# Mutating an antibody Fv against the RRP5 S1 motif domain

The target was the S1 motif domain of the rRNA biogenesis protein RRP5 from Arabidopsis thaliana.

Target sequence: GMVTKAKVISVDTFGAIVQFSGGLKAMCPLRHMSEFEVTKPRKKFKVGAELVFRVLGCKSKRITVTYK

Starting Fv, numbered sequentially along each chain: VH: QVQLVESGGGVVRPGRSLRLSCAASGFTFSSHAMNWVRQAPGKGLEWVAYISPDGKEIYYRDSVKGRFTISRDDSKNTLYLQMNSLRTEDTAVYYCARSRAGLNKEFSPFNFMEVWGLGTTVTVSS VL: DIVMTQSPLSLSVTPGEPASISCRSSQSLEYEDFLIILDWYLQKPGHSPQLLIYLDMYRFSGVPDRFSGSGSGTEYTLKISRVEAEDVGVYYCMQSLQYPLTFGQGTKLEIK

Here is the predicted structure of the unmutated complex.
């Protein structure tokens, strides 16, 4: 549930990879980029943008976040 | 509503040709990558071919290279597989599958096949 | 080619009990030291395959939360926390890190 800023470092068809200020990376799955279907993810998130995410959890050493 | 329906399967002798079609509906066909995946009787899944949304990137499994041609006609929302010089080991149910292609250009397919067709059966026997 | 090896090839589970299916790759499926480019599919008897899990751990739309995936290095696991009758079928792992795309040989799940 933690809410924090992260920088978008990569956007692809699966979603986005973002990075926190401490250097840790997280994955924002496509379905978590918007309340609505995302057909053009690179238009939704721009590489380099700082956005606010909520942390959903950590599994397989991967942090997952949501922009919803 | 999102639907893929294959057709064109049949029984043929070795060395002959078949053309499979996959009719797509319920989504913007031109914005998705497409795959053919086959399954021999009683066996597992085997990827056959891929075509990118713009049709510019095409890949085949080695055993079908030079014999099979994947293509798409976006005006007809249809994916094709032209199968020439058929062999008995090509006997299988053939599925078309919609996937998401990777957006980064340095390499990776990032294909997960989110929508599958019903399958069409190809039997190659003498 | 990346070889995908599943185990077990068959398992029989009492309804309500957990199940675990393993998949091993002949080389790492890790991309950018972060993502694992491995997907799981279920083919129910008489049906086309359907996507369950993508990128090792993310459930596809409509997939019940009793299904979960995890893994690291070259070892990946699909778990079903409580098996139901509708879960019967053949489970396949697949890598899409590089061409040719390759599947494991399948794991048949049956109900006791």
């Amino acid at each position: 549930g933690m809410v924090t800023k992260a920088k978008v470092i990569s956007v692809d068809t699966f979603g986005a990879i973002v990075q926190f200020s401490g250097g840790l990376k997280a994955m924002c799955p496509l379905r978590h980029m918007s309340e609505f279907e995302v057909t053009k993810p690179r238009k939704k998130f721009k590489v380099g943008a700082e956005l606010v995410f909520r942390v959903l959890g950590c599994k397989s050493k991967r942090i997952t976040v949501t922009y919803k | 509503q999102v639907q893929l329906v294959e057709s064109g399967g049949g029984v043929v002798r070795p060395g002959r040709s078949l053309r499979l079609s996959c009719a797509a509906s319920g989504f913007t066909f031109s914005s998705h990558a497409m795959n053919w995946v086959r399954q021999a009787p009683g066996k597992g899944l085997e990827w056959v071919a891929y075509i990118s949304p713009d049709g510019k990137e095409i890949y085949y499994r080695d055993s079908v290279k030079g014999r099979f041609t994947i293509s798409r006609d976006d005006s007809k929302n249809t994916l094709y597989l032209q199968m020439n010089s058929l062999r008995t080991e090509d006997t299988a149910v053939y599925y078309c599958a919609r996937s998401r292609a990777g957006l980064n250009k340095e390499f990776s397919p990032f294909n997960f096949m989110e929508v599958w067709g019903l399958g069409t059966t190809v039997t190659v026997s003498s | 080619d990346i070889v995908m090896t599943q185990s077990p090839l068959s398992l029989s589970v009492t309804p309500g009990e957990p199940a675990s299916i393993s998949c091993r790759s002949s080389q790492s499926l890790e991309y950018e030291d972060f993502l694992i480019i491995l997907d799981w599919y279920l083919q129910k008897p008489g049906h086309s395959p359907q996507l369950l899990i993508y990128l090792d751990m993310y459930r596809f739309s409509g997939v019940p939360d009793r299904f979960s995936g995890s893994g690291s290095g070259t070892e990946y696991t699909l778990k079903i926390s409580r098996v139901e009758a509708e879960d019967v079928g053949v489970y396949y792992c697949m890598q899409s890190l590089q061409y040719p795309l390759t599947f494991g040989q399948g794991t048949k799940l049956e109900i006791k």

All structures and binding effects described here were computed, not measured.

## Heavy-chain A101→K + F112→W

Variant A101→K + F112→W was predicted to preserve affinity, and the starting design remained the reference, the best design so far. Heavy-chain K101 kept alanine's hydrogen bond to target T13, which used the backbone. Heavy-chain W112 gained contact with target F14, and heavy-chain R100 formed a salt bridge with target D12. Packing lost elsewhere may have offset these gains.

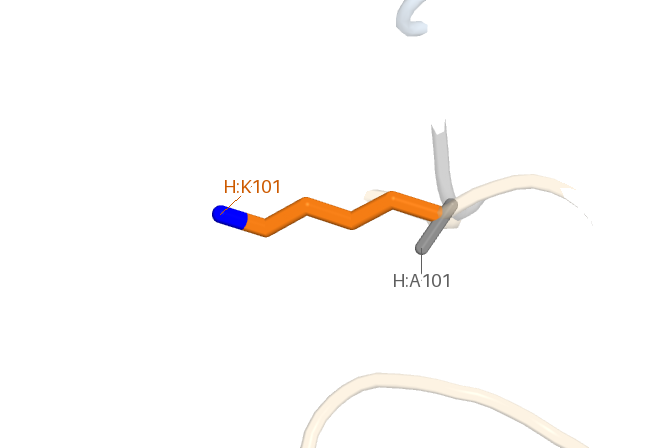
Heavy-chain A101→K, with the old side chain gray and the new one orange; target residues, blue in other close-ups, are too distant to appear. In every panel, a dashed line is a polar contact in that particular model; the text follows the consensus of the predictions, so the two can differ.

## Heavy-chain R100→H + light-chain Y58→N

If tested, R100→H + Y58→N would be expected to trail the reference, so it was discarded. Heavy-chain R100 had rested against target T13, while light-chain Y58 had covered target M27, P29 and R62 and hydrogen-bonded to T64. The variant could not be placed reliably. Its shorter side chains may have fallen short of these partners.

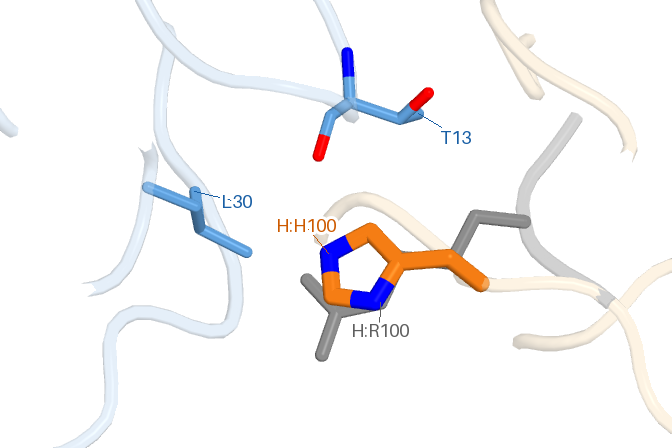
Heavy-chain R100→H, overlaid on the reference pose beside target T13 and L30.

## Light-chain F34→L + I36→R + Y58→Q

As a result of F34→L + I36→R + Y58→Q, predicted affinity decreased, and the reference stood. Light-chain F34 had lain against target I17, K25, A26, M27 and R62, whereas light-chain I36 had only grazed R62. No dependable pose emerged. Plausible costs were the loss of two aromatic rings and a new positive charge near target R62.

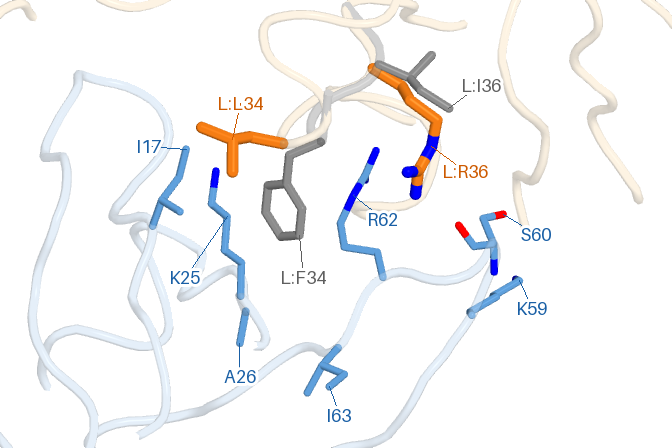
Light-chain F34→L + I36→R on the reference pose, with target residues including I17, K25 and R62.

## Light-chain I36→S + M57→Q + Y58→V

Carrying I36→S + M57→Q + Y58→V, the binder formed a weaker modelled interaction than the reference and was set aside. Light-chain M57 had packed against target K59 and R62, whose long side chains offer nonpolar surface. The new contacts were uncertain, but smaller or more polar residues may have covered this patch less well.

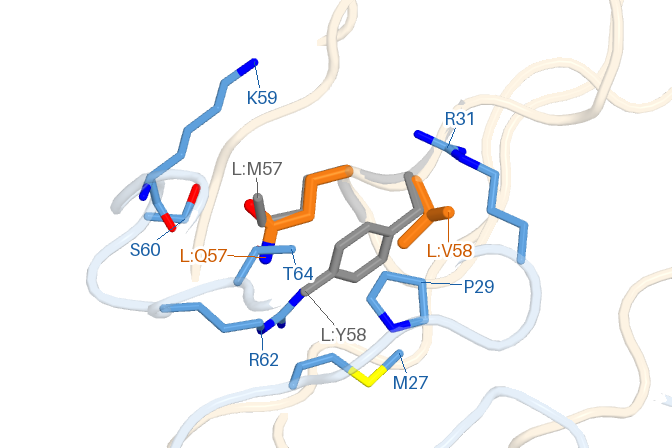
Light-chain M57→Q + Y58→V on the reference pose, near target M27, P29, K59 and R62.

## Light-chain M57→R + R59→Q

Variant M57→R + R59→Q was predicted to lower affinity and was not kept. Light-chain R59 had only brushed target R31. The new pose was unresolved, although arginine at light-chain 57 could have been repelled by target K59 and R62. The glutamine's own effect could not be separated.

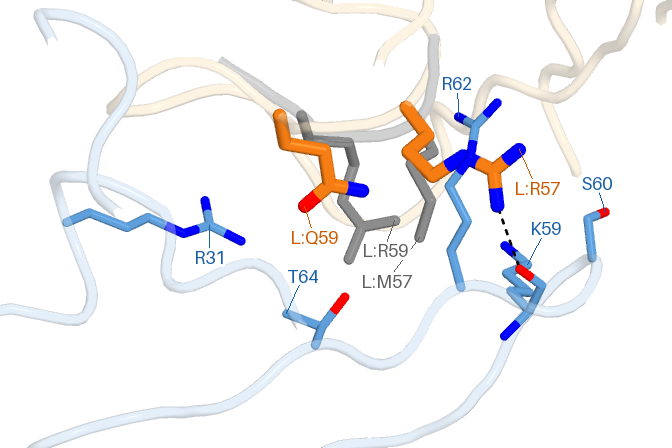
Light-chain M57→R + R59→Q, with target R31, K59 and R62.

## Heavy-chain F110→R + light-chain I36→P

In a test, F110→R + I36→P would be expected to come out ahead, and it became the reference. Heavy-chain F110 had simply packed against target D12 and F14. Arginine retained the F14 contact, paired with the negative charge of D12 and made a backbone hydrogen bond to T13. Light-chain P36 settled against target R62. Heavy-chain E106 also gained a salt bridge with target R42, and the added charge pairing may have outweighed backbone bonds lost at heavy-chain A101 and L103.

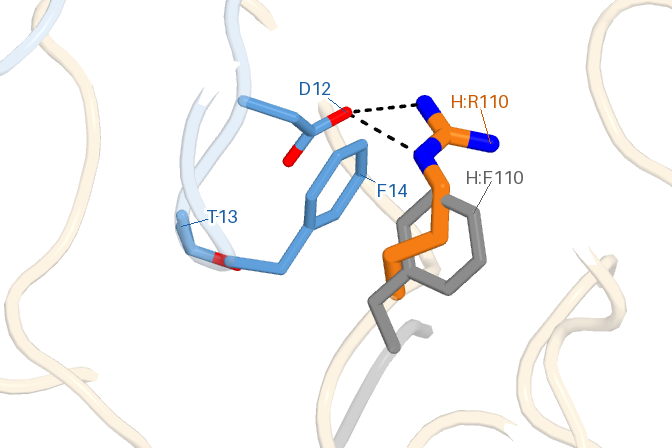
Heavy-chain F110→R beside target D12, T13 and F14.

## Heavy-chain G102→N + light-chain F34→Q

With G102→N + F34→Q, computed affinity fell sharply, leaving the reference unchanged. Heavy-chain G102 had scarcely reached the target, while light-chain F34 had covered the patch around target I17 and M27. No trustworthy pose was obtained. Polar glutamine probably suited that patch poorly, though replacing glycine might also have strained the heavy-chain loop.

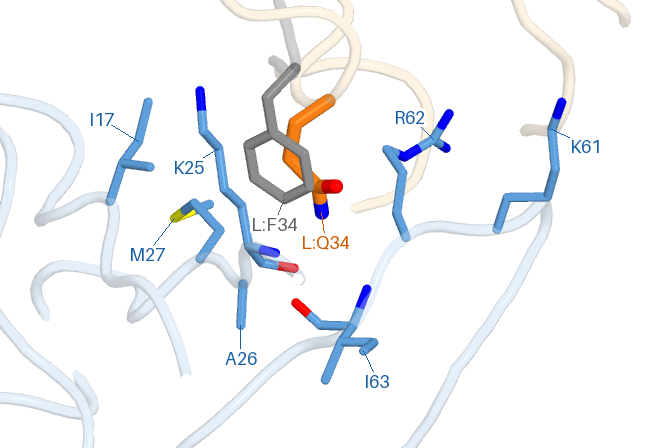
Light-chain F34→Q, with target residues including I17, K25, M27 and R62.

## Heavy-chain A101→L + R110→Y + light-chain F34→W

With A101→L + R110→Y + F34→W, the binder's predicted interaction was weaker than that of the reference, which was retained. The pose shifted. Heavy-chain L101 gained packing against target D12, T13 and R42, but heavy-chain Y110, despite a hydrogen bond to target S10, could not replace the salt bridge to D12. Light-chain W34 kept only target I17 and K25, suggesting that the larger ring fitted less well.

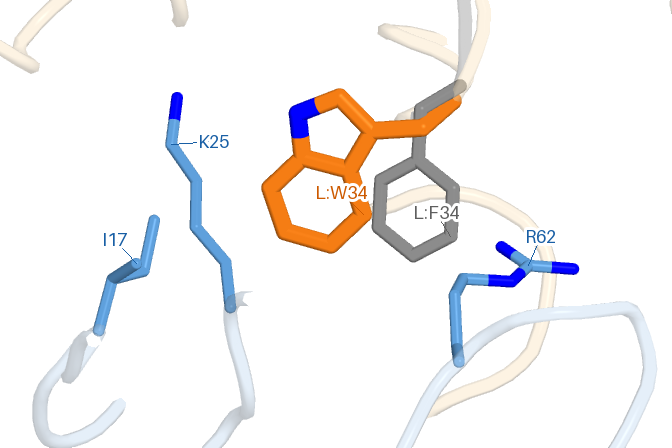
Light-chain F34→W near target I17, K25 and R62, with the previous binder overlaid on the new pose.

## Light-chain F34→R + L35→I + Y58→F

Variant F34→R + L35→I + Y58→F was computed to be strongly affinity-lowering and was dropped. Light-chain L35 had contacted target F14, I17 and M27. Without a reliable pose, the causes remained tentative: light-chain R34 may have faced positive target K25 and R62, and light-chain F58 lacked tyrosine's hydroxyl for bonding to target T64.

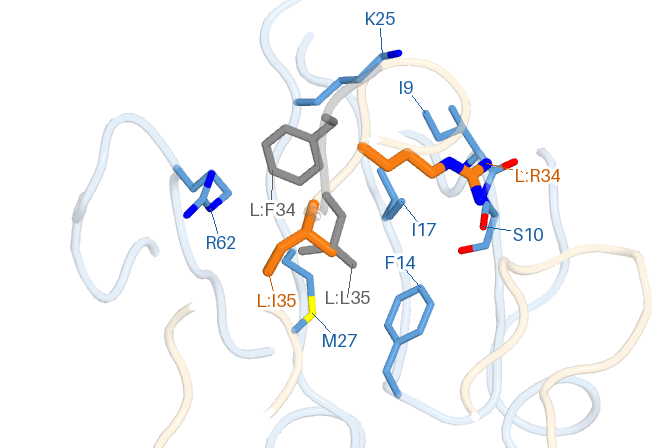
Light-chain F34→R + L35→I on the reference pose, near target F14, I17, K25, M27 and R62.

## Heavy-chain G102→S + R110→I + light-chain R59→Q

If tested, G102→S + R110→I + R59→Q would be expected to outperform the reference, and it was carried forward. Heavy-chain I110 kept contact with target F14 but gave up the salt bridge to D12. In a shifted pose, heavy-chain R100 took over that bridge and also engaged target T13 and F14. Heavy-chain S102 only skimmed target D12. Light-chain Q59 hydrogen-bonded to target R31, where arginine had made no lasting contact; a neutral amide plausibly suited this positive neighbour better.

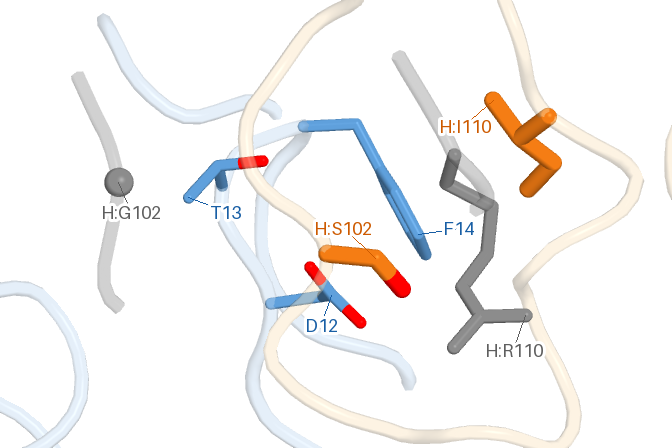
Heavy-chain G102→S + R110→I beside target D12, T13 and F14.

## Heavy-chain R100→S + A101→Y + F107→Y

As a result of R100→S + A101→Y + F107→Y, modelled affinity decreased, and the variant was rejected. Heavy-chain S100 lost arginine's grip on target D12, T13 and F14, and heavy-chain Y101 lost the backbone bond to T13. Heavy-chain Y107 gained a hydrogen bond to target K25 but left D12 and F14. Heavy-chain L103 also lost contacts, so withdrawal from target D12 and its neighbours was a likely cause.

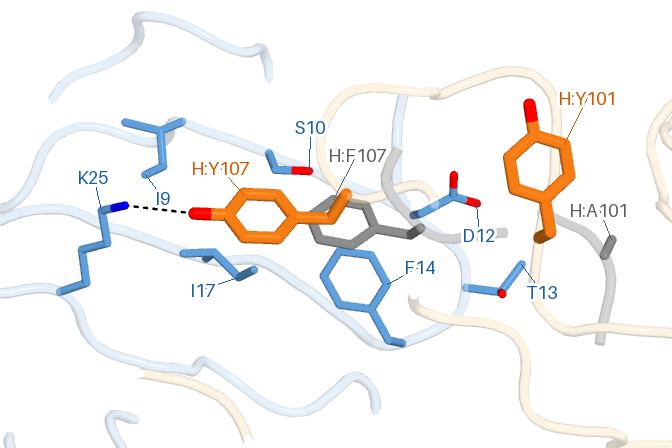
Heavy-chain A101→Y + F107→Y, with target residues including D12, T13, F14 and K25.

## Heavy-chain A101→K + F107→Y + light-chain P36→I

Carrying A101→K + F107→Y + P36→I, the binder formed a stronger predicted interaction and became the reference. Heavy-chain K101 kept the backbone bond to target T13, and light-chain I36, like proline, lay against target R62. Heavy-chain Y107 retained target F14 and I17 but lost S10 and D12. Elsewhere, light-chain F34 and Y58 gained packing against target R62 and T64, respectively, while other contacts disappeared. These exchanges did not clearly explain the improvement.

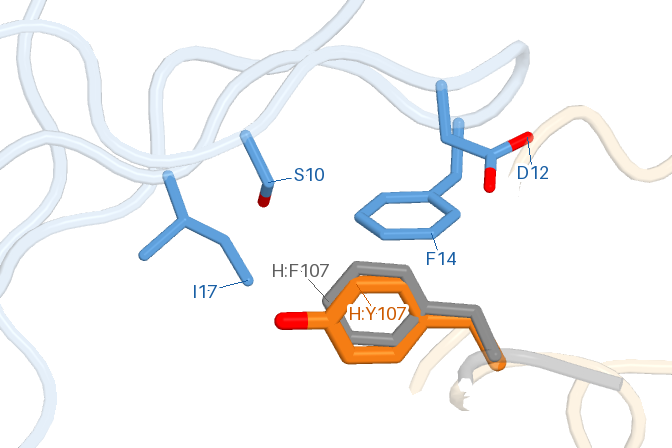
Heavy-chain F107→Y beside target S10, D12, F14 and I17.

## Light-chain F34→S + D56→M + Y58→L

Variant F34→S + D56→M + Y58→L was predicted to lower affinity greatly and was discarded. Light-chain D56 had formed a salt bridge with target R62, whereas uncharged methionine rested against S60. Light-chain S34 hardly reached target R62, and light-chain L58 lost target T64. The bridge from light-chain D65 to target R31 also vanished, so losses of both charge pairing and packing probably contributed.

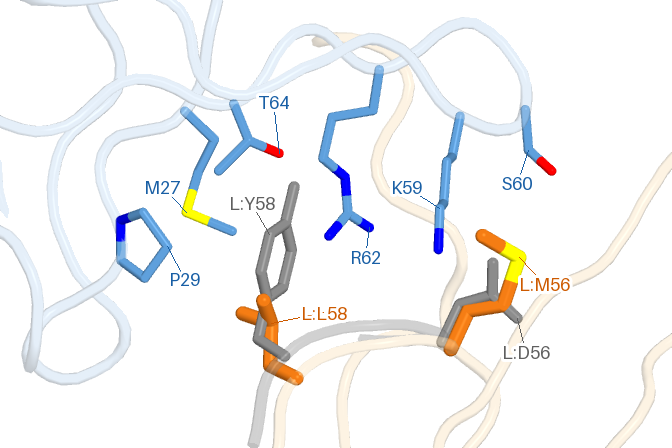
Light-chain D56→M + Y58→L, with target residues including M27, S60, R62 and T64.

## Heavy-chain Y107→M + light-chain Y58→H

In a test, Y107→M + Y58→H would be expected to fall behind the reference, which stayed in place. Heavy-chain M107 still touched target F14 but lost I17. Light-chain H58 kept target M27 and P29 but lost T64. Each replacement apparently spanned less surface than tyrosine, although their separate costs were unknown.

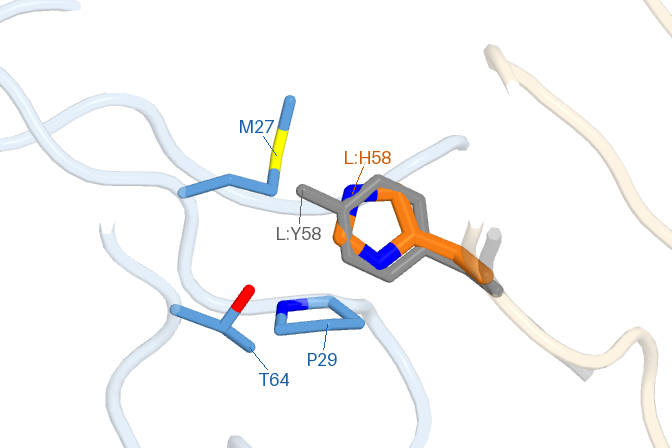
Light-chain Y58→H beside target M27, P29 and T64.

## Heavy-chain Y107→F + light-chain Q59→R

Following Y107→F + Q59→R, predicted affinity decreased, and neither reversion was kept. Heavy-chain F107 regained contact with target S10 and D12. Light-chain R59, however, replaced glutamine's hydrogen bond to target R31 with a nearby like charge, and light-chain D65 lost its bridge to that residue. Repulsion was a reasonable explanation, though the two mutations were not tried separately.

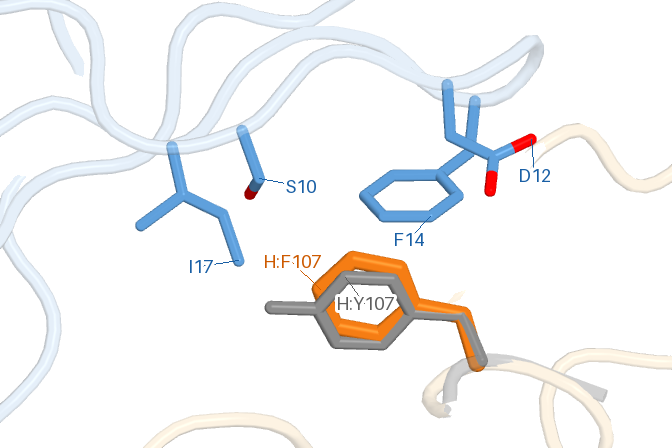
Heavy-chain Y107→F beside target S10, D12, F14 and I17.

## Heavy-chain A101→K + G102→S + F107→Y + F110→I + light-chain R59→Q

The best design carried these five net mutations, light-chain 36 having returned to isoleucine. It was predicted to bind far better than the starting Fv, with a confidently modelled interface.

Final sequence: VH: QVQLVESGGGVVRPGRSLRLSCAASGFTFSSHAMNWVRQAPGKGLEWVAYISPDGKEIYYRDSVKGRFTISRDDSKNTLYLQMNSLRTEDTAVYYCARSRKSLNKEYSPINFMEVWGLGTTVTVSS VL: DIVMTQSPLSLSVTPGEPASISCRSSQSLEYEDFLIILDWYLQKPGHSPQLLIYLDMYQFSGVPDRFSGSGSGTEYTLKISRVEAEDVGVYYCMQSLQYPLTFGQGTKLEIK

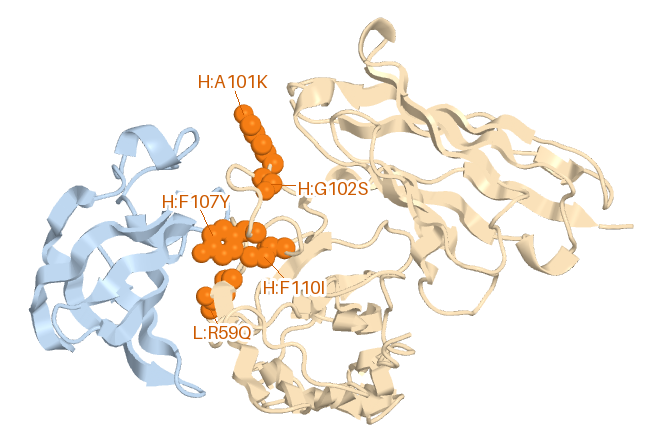
The final complex, with the target pale blue, the binder pale orange and side chains that differ from the start as orange spheres.

Because mutations always came in groups, the preferences of single positions were inferred. In the heavy-chain CDR3 loop, the predictions favored an arginine paired with target D12, supplied finally by R100, alongside backbone hydrogen bonds from K101, L103 and N104. They also favored aromatic or aliphatic packing around target F14 from heavy-chain Y107, I110 and F112 and light-chain Y54 and L55.

On the light-chain side, the predictions favored aromatic F34 against target R62, Y58 across target M27, P29 and T64, and nonpolar M57 against target K59. Acidic or neutral polar partners suited the target's arginines: light-chain D56 for R62, and light-chain Q59 and D65 for R31. The predictions argued against removing heavy-chain R100, replacing light-chain F34 or Y58, or placing arginine at light-chain 34, 36, 57 or 59, beside the target's own positive charges.